Student: The target is adenylate kinase from Planctomycetota: MPREVPRATLSGPISRRCAVPGRSELEILLADRFPSILLFGAPGAGKGTQGKVLAAVPGMFHHSSGEVFRDLGPDTEAGRTFMEYSNRGELVPDDVTIRVWRDNLDQQIRDGKYNPGSDLLVLDGIPRSANQARLMDQHIQVHKIVHLGCEDNEALIARLRKRAIEQNRMDDAKEEVIRRRFEVYRSETRPVLDHYSPPLIAEVNAIGTPMRVLRDILSVLVPVQEQIFHSK

The starting minibinder is: MSEEEKRRIYEMIEDLLDELGVTDDENEEEFLIFQLEMLANQGDLFSEDVRRRLLRYLEEYRETDDPREKARILRRIRRAVKEAKQ

Predicted starting complex, target first:
Amino acid sequence: MPREVPRATLSGPISRRCAVPGRSELEILLADRFPSILLFGAPGAGKGTQGKVLAAVPGMFHHSSGEVFRDLGPDTEAGRTFMEYSNRGELVPDDVTIRVWRDNLDQQIRDGKYNPGSDLLVLDGIPRSANQARLMDQHIQVHKIVHLGCEDNEALIARLRKRAIEQNRMDDAKEEVIRRRFEVYRSETRPVLDHYSPPLIAEVNAIGTPMRVLRDILSVLVPVQEQIFHSK
Amino acid sequence: MSEEEKRRIYEMIEDLLDELGVTDDENEEEFLIFQLEMLANQGDLFSEDVRRRLLRYLEEYRETDDPREKARILRRIRRAVKEAKQ
Repeated sequence: MPREVPRATLSGPISRRCAVPGRSELEILLADRFPSILLFGAPGAGKGTQGKVLAAVPGMFHHSSGEVFRDLGPDTEAGRTFMEYSNRGELVPDDVTIRVWRDNLDQQIRDGKYNPGSDLLVLDGIPRSANQARLMDQHIQVHKIVHLGCEDNEALIARLRKRAIEQNRMDDAKEEVIRRRFEVYRSETRPVLDHYSPPLIAEVNAIGTPMRVLRDILSVLVPVQEQIFHSK
Repeated sequence: MSEEEKRRIYEMIEDLLDELGVTDDENEEEFLIFQLEMLANQGDLFSEDVRRRLLRYLEEYRETDDPREKARILRRIRRAVKEAKQ
């Protein structure tokens, strides 16, 4: 599974080697895969708010699956590929999805937005399944996983319902739909997390002010960024 | 496409609309909108006029920041799907 994507089409590591003078030889060899953090959040955990702030932090590059999907259109090769599967009534295979994601990331490198030699990659919204996680192992090296949540899912469910009511989305505030969203999240996310070593997973309490949650996220990310890119 | 295939796709659309209405995650929102756009383009599932309306409503949903406007647009989408289903 992890070897379905040719290494040659994923030439970003070579650019990183050229872009970061003074890196150790071991660090150069590890640059074949992008050093990464995964960002996960239970429904209602406020991951979107935190992701926006993280996107503005120097030394990190926030890459979201939402931006990849927003860039898809009928005028793009990736968009046409996805539409071909849809026209046949088929789900897009994970290897196709990961190829589309990687091509988008490579474009961010070419555009000068993501510098693999100096930026910690913060992945938001991908991988979404254990199979995608296995496929992505060829492209990324996961140093930490930030999982926003709380021990009491009822608190997050209540937050989601309250927000929908306050935003005048009463037709969409059905408790059974919200609870099904949590079931789907748990069933899809747990296998992804289980793919990675437990010490990589940092559970961050999503209950608190946005500033407190951000502080806790950064307490996880800053040591990783410094260790990888500022190792003295 | 068969009536059974149409029924299955309508059920997928209803599930996606339910999820779109409760998500607080912009990644999920974009994914759900993309899925709905792909399904709206399925063969003979919708008339040309309904298909064009659905795609326009989904684009308007993507472009607005106002949650109340999002809710209004979502209600329009649900109504259009329900009408086509009958």

All structures and binding effects here are computed, not measured.

What does the binder mutant E26R/F34Y/N41D/R78G do?

Tutor: In binder helix 2, E26 pairs with target K52 and F34 rests on target F69, L72 and F82; N41 and R78 hardly reach the target. The mutant is predicted to be very harmful. No reliable pose emerges, so contacts cannot explain it, though R26 might repel K52. The start remains the running best.

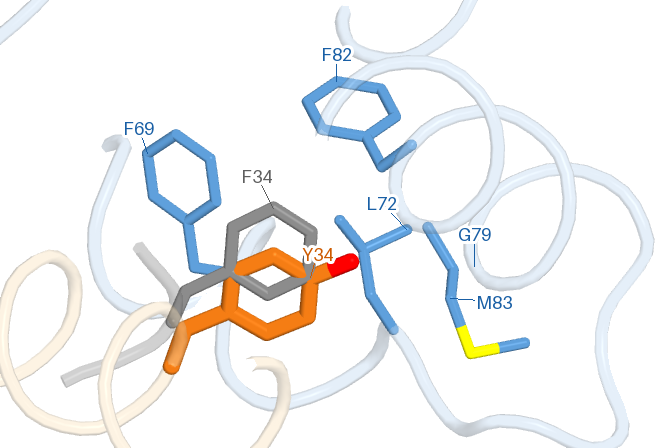
F34Y near target F69, L72 and F82, with the old side chain gray, the new orange and target residues blue. The close-ups each come from a single predicted structure, whose polar contacts are dashed; a bond that most other predictions lack is treated as absent in the text.

Student: What about V22T/N27E/E28Q/R68M?

Tutor: V22, in helix 1, lies against target V177 and I178. In helix 2, N27 hydrogen-bonds to target G66 and D124, and E28 pairs with R128; R68 touches target N168. These substitutions are predicted to be harmful. Polar T22 loses the hydrophobic packing and Q28 keeps only a hydrogen bond, either of which could matter.

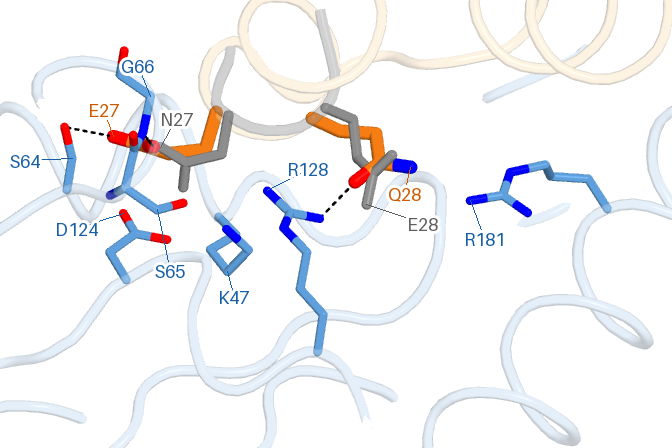
N27E and E28Q near target S64, D124 and R128.

Student: And E19D/F34Y/P67A?

Tutor: E19, in helix 1, pairs with target R180, F34 occupies the F69/F82 patch, and P67, in helix 4, touches target Q167. This set is predicted to be helpful and becomes the running best. D19 engages both R180 and R181, while Y34 hydrogen-bonds to the target backbone at E90 and V92. Either added polar contact may contribute.

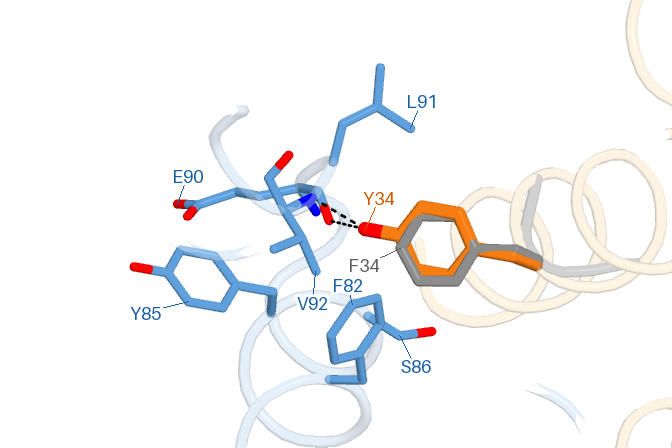
F34Y near target E90, L91 and V92, with the old binder laid onto the new pose.

Student: Next is E30G/F31W/E37T, all in helix 2.

Tutor: E30 lies against target G66, F69 and R70, F31 touches R128, and E37 grazes S86. The mutant is predicted to be very helpful, making it the running best. W31 spreads over target S65, G66, F69 and R128, hydrogen-bonding to S65 and the G125 backbone. Its larger ring probably fills the site better, perhaps with room made by G30, but neither substitution is isolated.

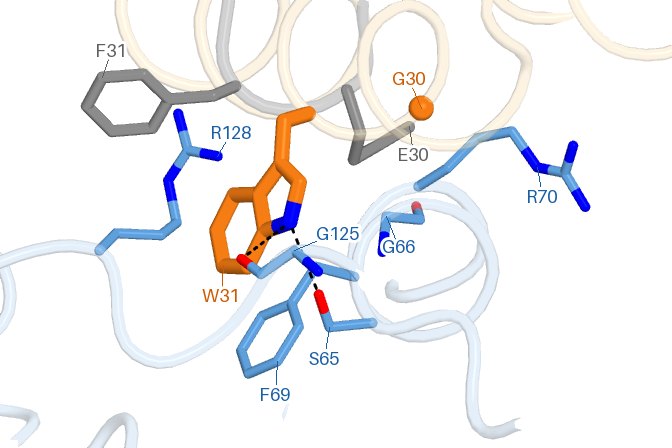
F31W and E30G near target S65, G66, F69 and R128.

Student: How does G30E/Y34F/M38F/Q42R fare?

Tutor: G30 makes little contact, Y34 now sits on target F69 and F82, M38 covers F82, M83 and S86, and loop residue Q42 touches G89. Together they are predicted to be very harmful. E30 pairs with target R70, but F34 leaves F69 and F38 retains only M83. The bulkier side chains at 30 and 38 may unseat the helix.

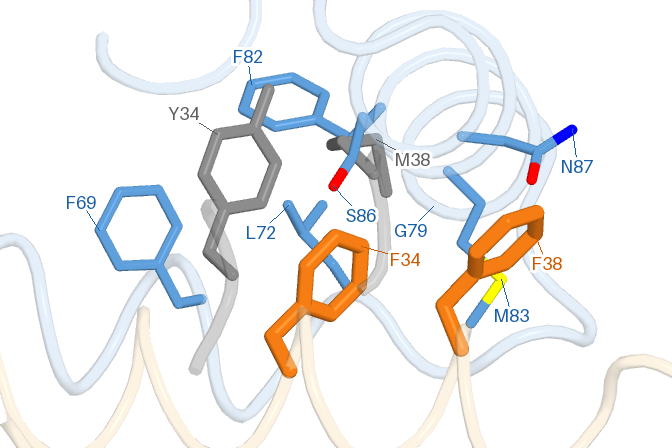
Y34F and M38F near target F69, F82 and M83.

Student: What of T23V/Y34F/R78M?

Tutor: Loop residue T23 grazes target R169 and R181, Y34 rests on F69 and F82, and R78, in helix 4, pairs with target D172. The change is predicted to be harmless, and the running best stays. M78 loses its partner and V23 gains R181. F34 keeps both aromatic neighbours, suggesting the hydroxyl is dispensable.

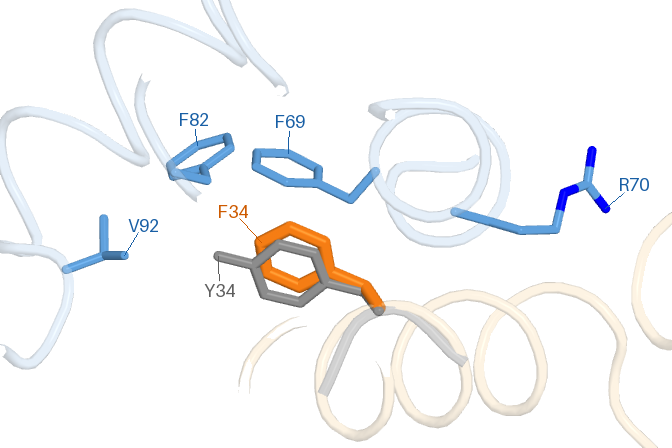
Y34F near target F69 and F82.

Student: And N27T/W31K/Y34F/Q42R?

Tutor: N27 hydrogen-bonds to target S64 and D124, W31 spans S65 to R128, Y34 sits on the aromatic patch, and Q42 touches G89. This one is predicted to be strongly harmful. T27 still hydrogen-bonds, but K31 gives up the ring's broad packing and brings a positive charge beside target R128, a likely cost.

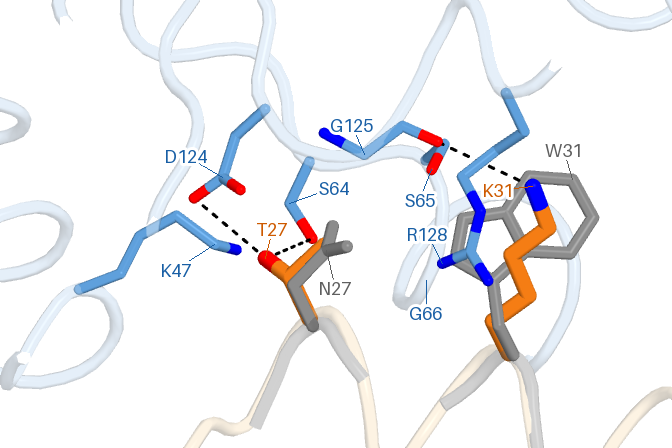
N27T and W31K near target S64, D124 and R128.

Student: What happens with Y34I/Y61E/R62E/L74N?

Tutor: Besides Y34 on its patch, helix 3 residues Y61 and R62 bond to target R169 and D71 respectively; L74 grazes target D172. The combination is predicted to be harmful. I34 keeps the patch, but E61 loses R169, and E62 pairs with R70 while facing acidic D71. Binder M38 also leaves F82, so several losses may add up.

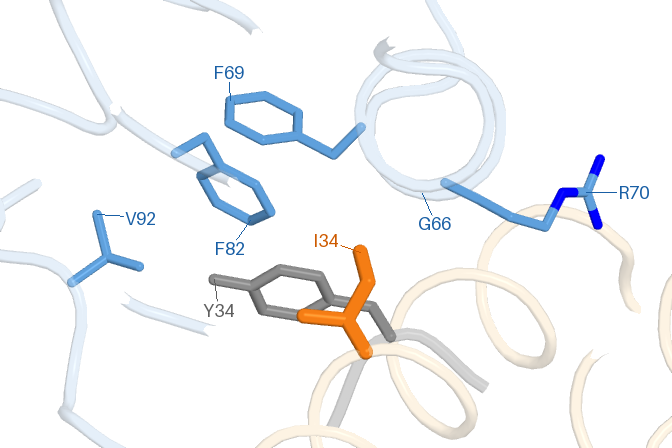
Y34I near target F69, R70 and F82.

Student: Then N27Y/Y61L/K70W?

Tutor: N27 bonds to target S64 and D124, Y61 to R169, and binder K70 sits near that same arginine. A very harmful effect is predicted. W70 rests on R169, L61 loses contact, and Y27 moves to target S65, F69 and R128 as the pose shifts. A ring may be too large for the polar niche at 27.

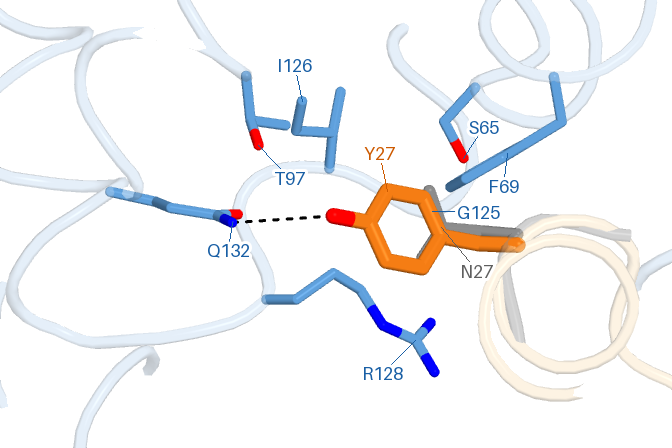
N27Y near target S65, F69 and R128, with the old binder laid onto the new pose.

Student: What about N27F/W31F/Y34I?

Tutor: These hold, in order, the target's S64/D124 niche, the S65/R128 site and the F69/F82 patch. The mutant is predicted to be severely harmful. The pose shifts, with F27 on target F69, G125 and I126, and F31 on F69, F82 and V92. Neither side chain can make its predecessor's hydrogen bonds, which plausibly set the helix's position.

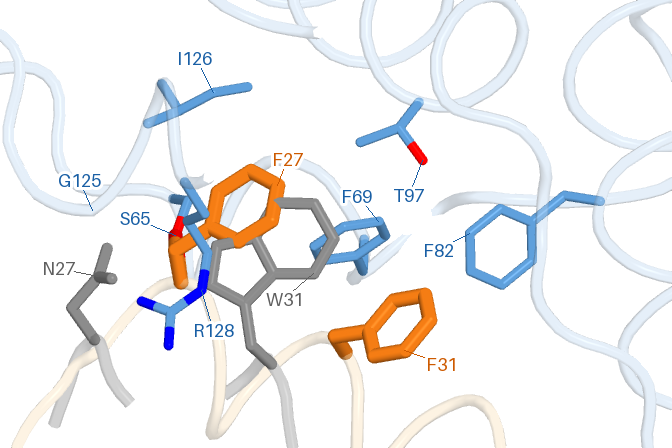
N27F and W31F near target F69, F82 and I126.

Student: And D15E/T23V/E28K?

Tutor: D15, in helix 1, pairs with target R180, T23 makes little contact, and E28 pairs with R181. The trio is predicted to be very harmful. E15 keeps R180, V23 has no steady partner, and K28 turns to target E188. Since T23V appeared in a harmless mutant, I suspect the charge reversal among the target's arginines.

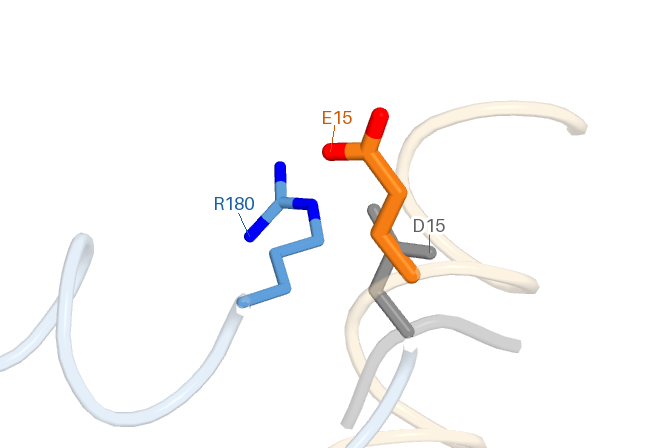
D15E beside target R180.

Student: How about E26P/N41H/R62S?

Tutor: E26 pairs with target K52, N41 hydrogen-bonds to the M83 backbone, and R62 pairs with D71. These are predicted to be harmless overall, leaving the running best unchanged. P26 touches target G48, H41 stays on M83, and S62 barely reaches R70. Both salt bridges seem expendable, perhaps because removing E26 also relieves repulsion from target E67.

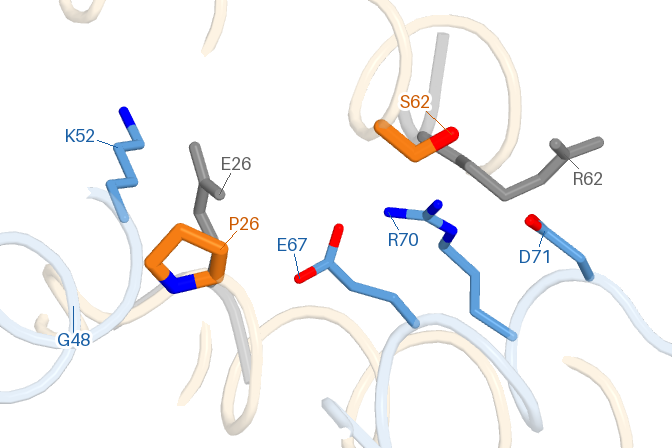
E26P and R62S near target G48, K52, R70 and D71.

Student: What does E28L/E29I/Y61L do?

Tutor: E28 pairs with target R181, E29 has no steady partner, and Y61 hydrogen-bonds to R169. It is predicted to be highly harmful. The hydrophobic replacements make little contact and the pose shifts, probably because they cannot engage those arginines.

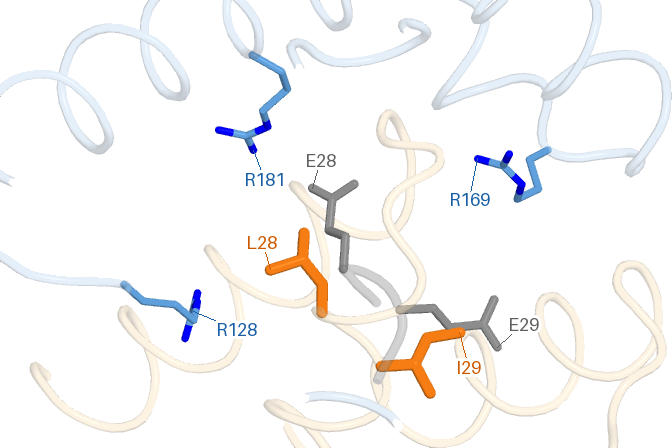
E28L and E29I near target R128, R169 and R181.

Student: Next, N27D/Y34F/Q42A?

Tutor: N27 bonds to target S64 and D124, Y34 covers F69 and F82, and Q42 touches G89. The result is predicted to be neutral, so the running best holds. F34 keeps the patch and A42 grazes S86. D27 pairs with target K47 and hydrogen-bonds to S64 and the S65/G66 backbone, perhaps offsetting repulsion from D124.

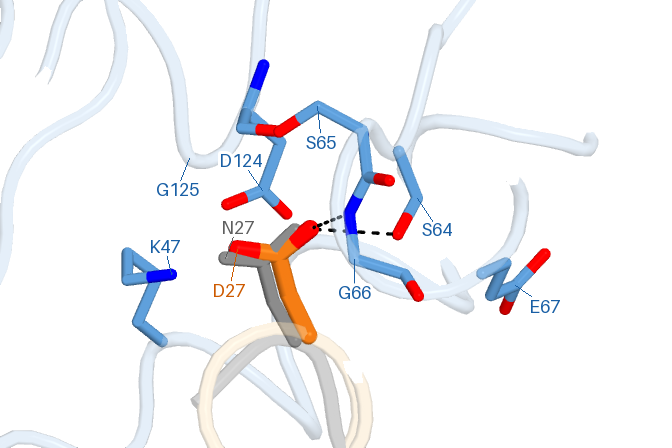
N27D near target K47, S64, S65, G66 and D124.

Student: And Y10F/N27D/Y34F/N41H?

Tutor: Y10, in helix 1, has no steady target contact, N27 and Y34 sit as before, and N41 bonds to target M83. This mutant is predicted to be helpful and becomes the running best. D27 hydrogen-bonds along target S64 to G66, F34 adds L72, A78 and G79, and H41 reaches P74. The previous mutant shared N27D/Y34F, so the gain probably also depends on H41, F10 or keeping Q42.

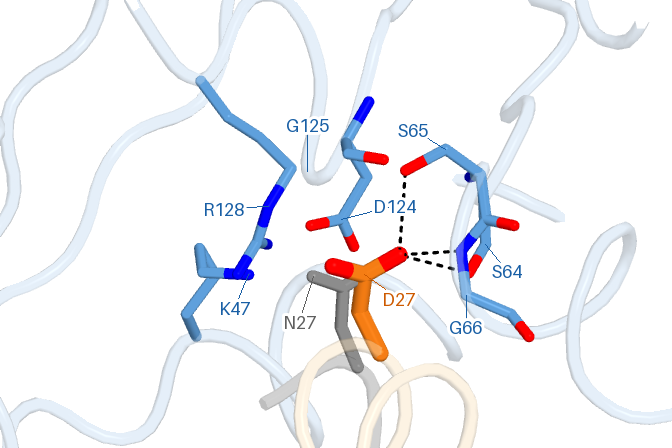
N27D near target S64, S65, G66 and D124.

Student: What about W31R/F34L/Q42Y/R62Y?

Tutor: W31 and F34 flank target F69, Q42 now hydrogen-bonds to M83, S86 and N87, and R62 pairs with D71. The set is predicted to be very harmful. R31 faces positive R128, L34 covers less of the patch, and Y42 loses the hydrogen bonds. Each could contribute, despite a bond from Y62 to target R70.

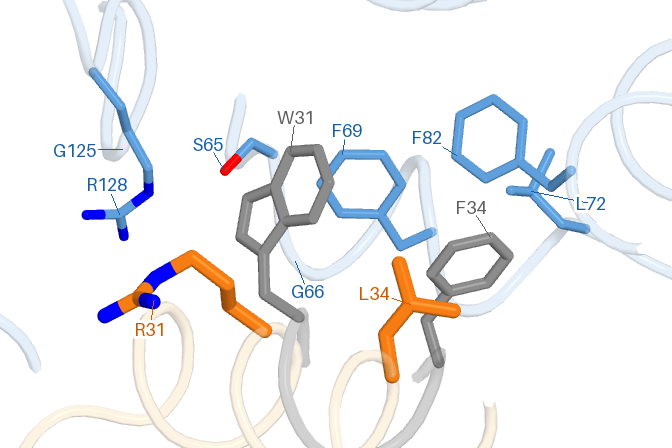
F34L and W31R near target F69, F82 and R128.

Student: And G30E/W31L/S47P?

Tutor: G30 grazes target G66 and R70, W31 fills its site, and loop residue S47 has no steady contact. These too are predicted to be very harmful. E30 pairs with R70, but L31 loses S65 and G66, and P47 gains nothing. Even without added charge at 31, a smaller side chain seems a poor substitute, though G30E may share the blame.

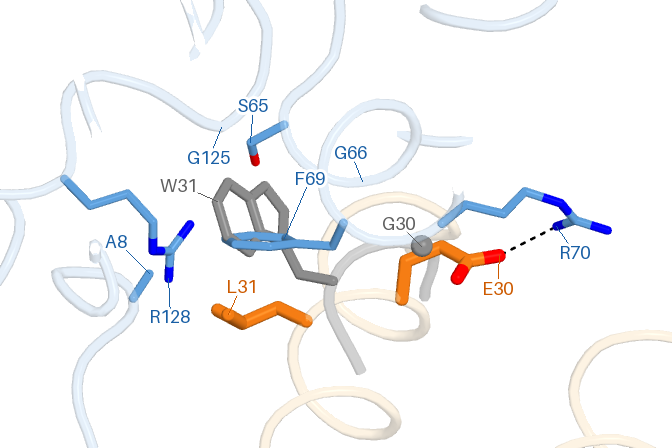
W31L and G30E near target S65, F69, R70 and R128.

Student: What of E5R/D27P/Q35E?

Tutor: E5 grazes target N87, D27 bonds along S64 to G66, and Q35 rests on F82. The mutant is predicted to be harmful. R5 bonds to the target's G89 backbone and E35 pairs with R128, but P27 only touches D124. Its lost hydrogen bonds likely outweigh those gains.

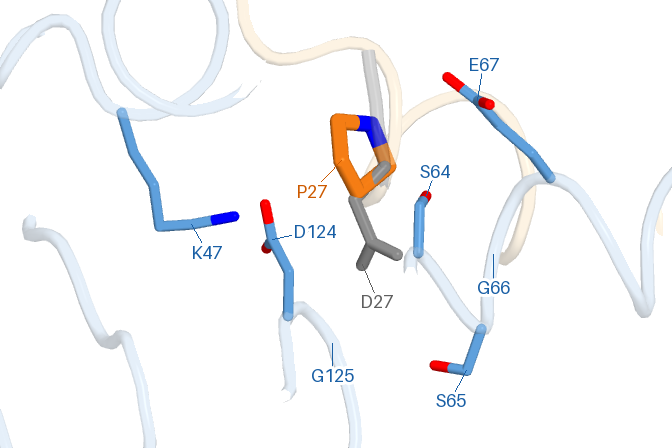
D27P near target S64, S65, G66 and D124.

Student: Which design is best overall?

Tutor: It carries Y10F/E19D/N27D/E30G/F31W/E37T/N41H/P67A, with F34 restored, and is predicted to bind far better than the start: MSEEEKRRIFEMIEDLLDDLGVTDDEDEEGWLIFQLTMLAHQGDLFSEDVRRRLLRYLEEYRETDDAREKARILRRIRRAVKEAKQ

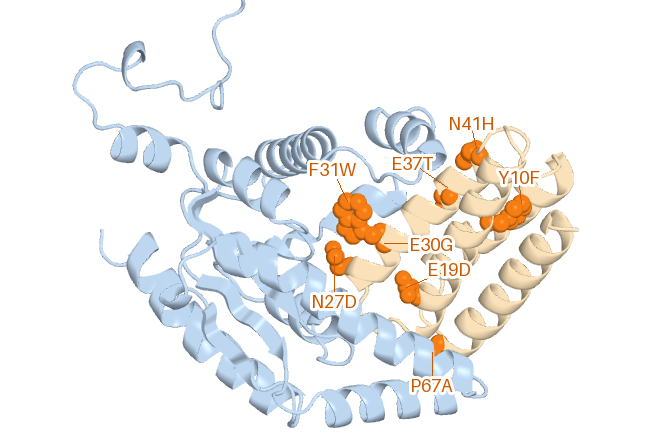
The final complex, with the target pale blue, the binder pale orange and side chains differing from the start as orange spheres.

Student: So what does this target want?

Tutor: The predictions favor an interface carried by binder helix 2, though substitutions came in groups, so individual roles remain inferences. They favor a short polar residue, D or N, at 27 beside target S64; tryptophan at 31 between S65, F69 and R128; glycine at 30; and F or Y at 34 on F69 and F82, supported by M38. Around that core, they favor V22 against target V177 and I178, acids at 19 and 28 near R181, Q42 by S86 and N87, and keeping Y61.

They disfavor rings or proline at 27, smaller or positive residues at 31, glutamate at 30 and loss of the acid at 28. The salt bridges from 26, 62 and 78 appear less important than the packing and hydrogen bonds of the core.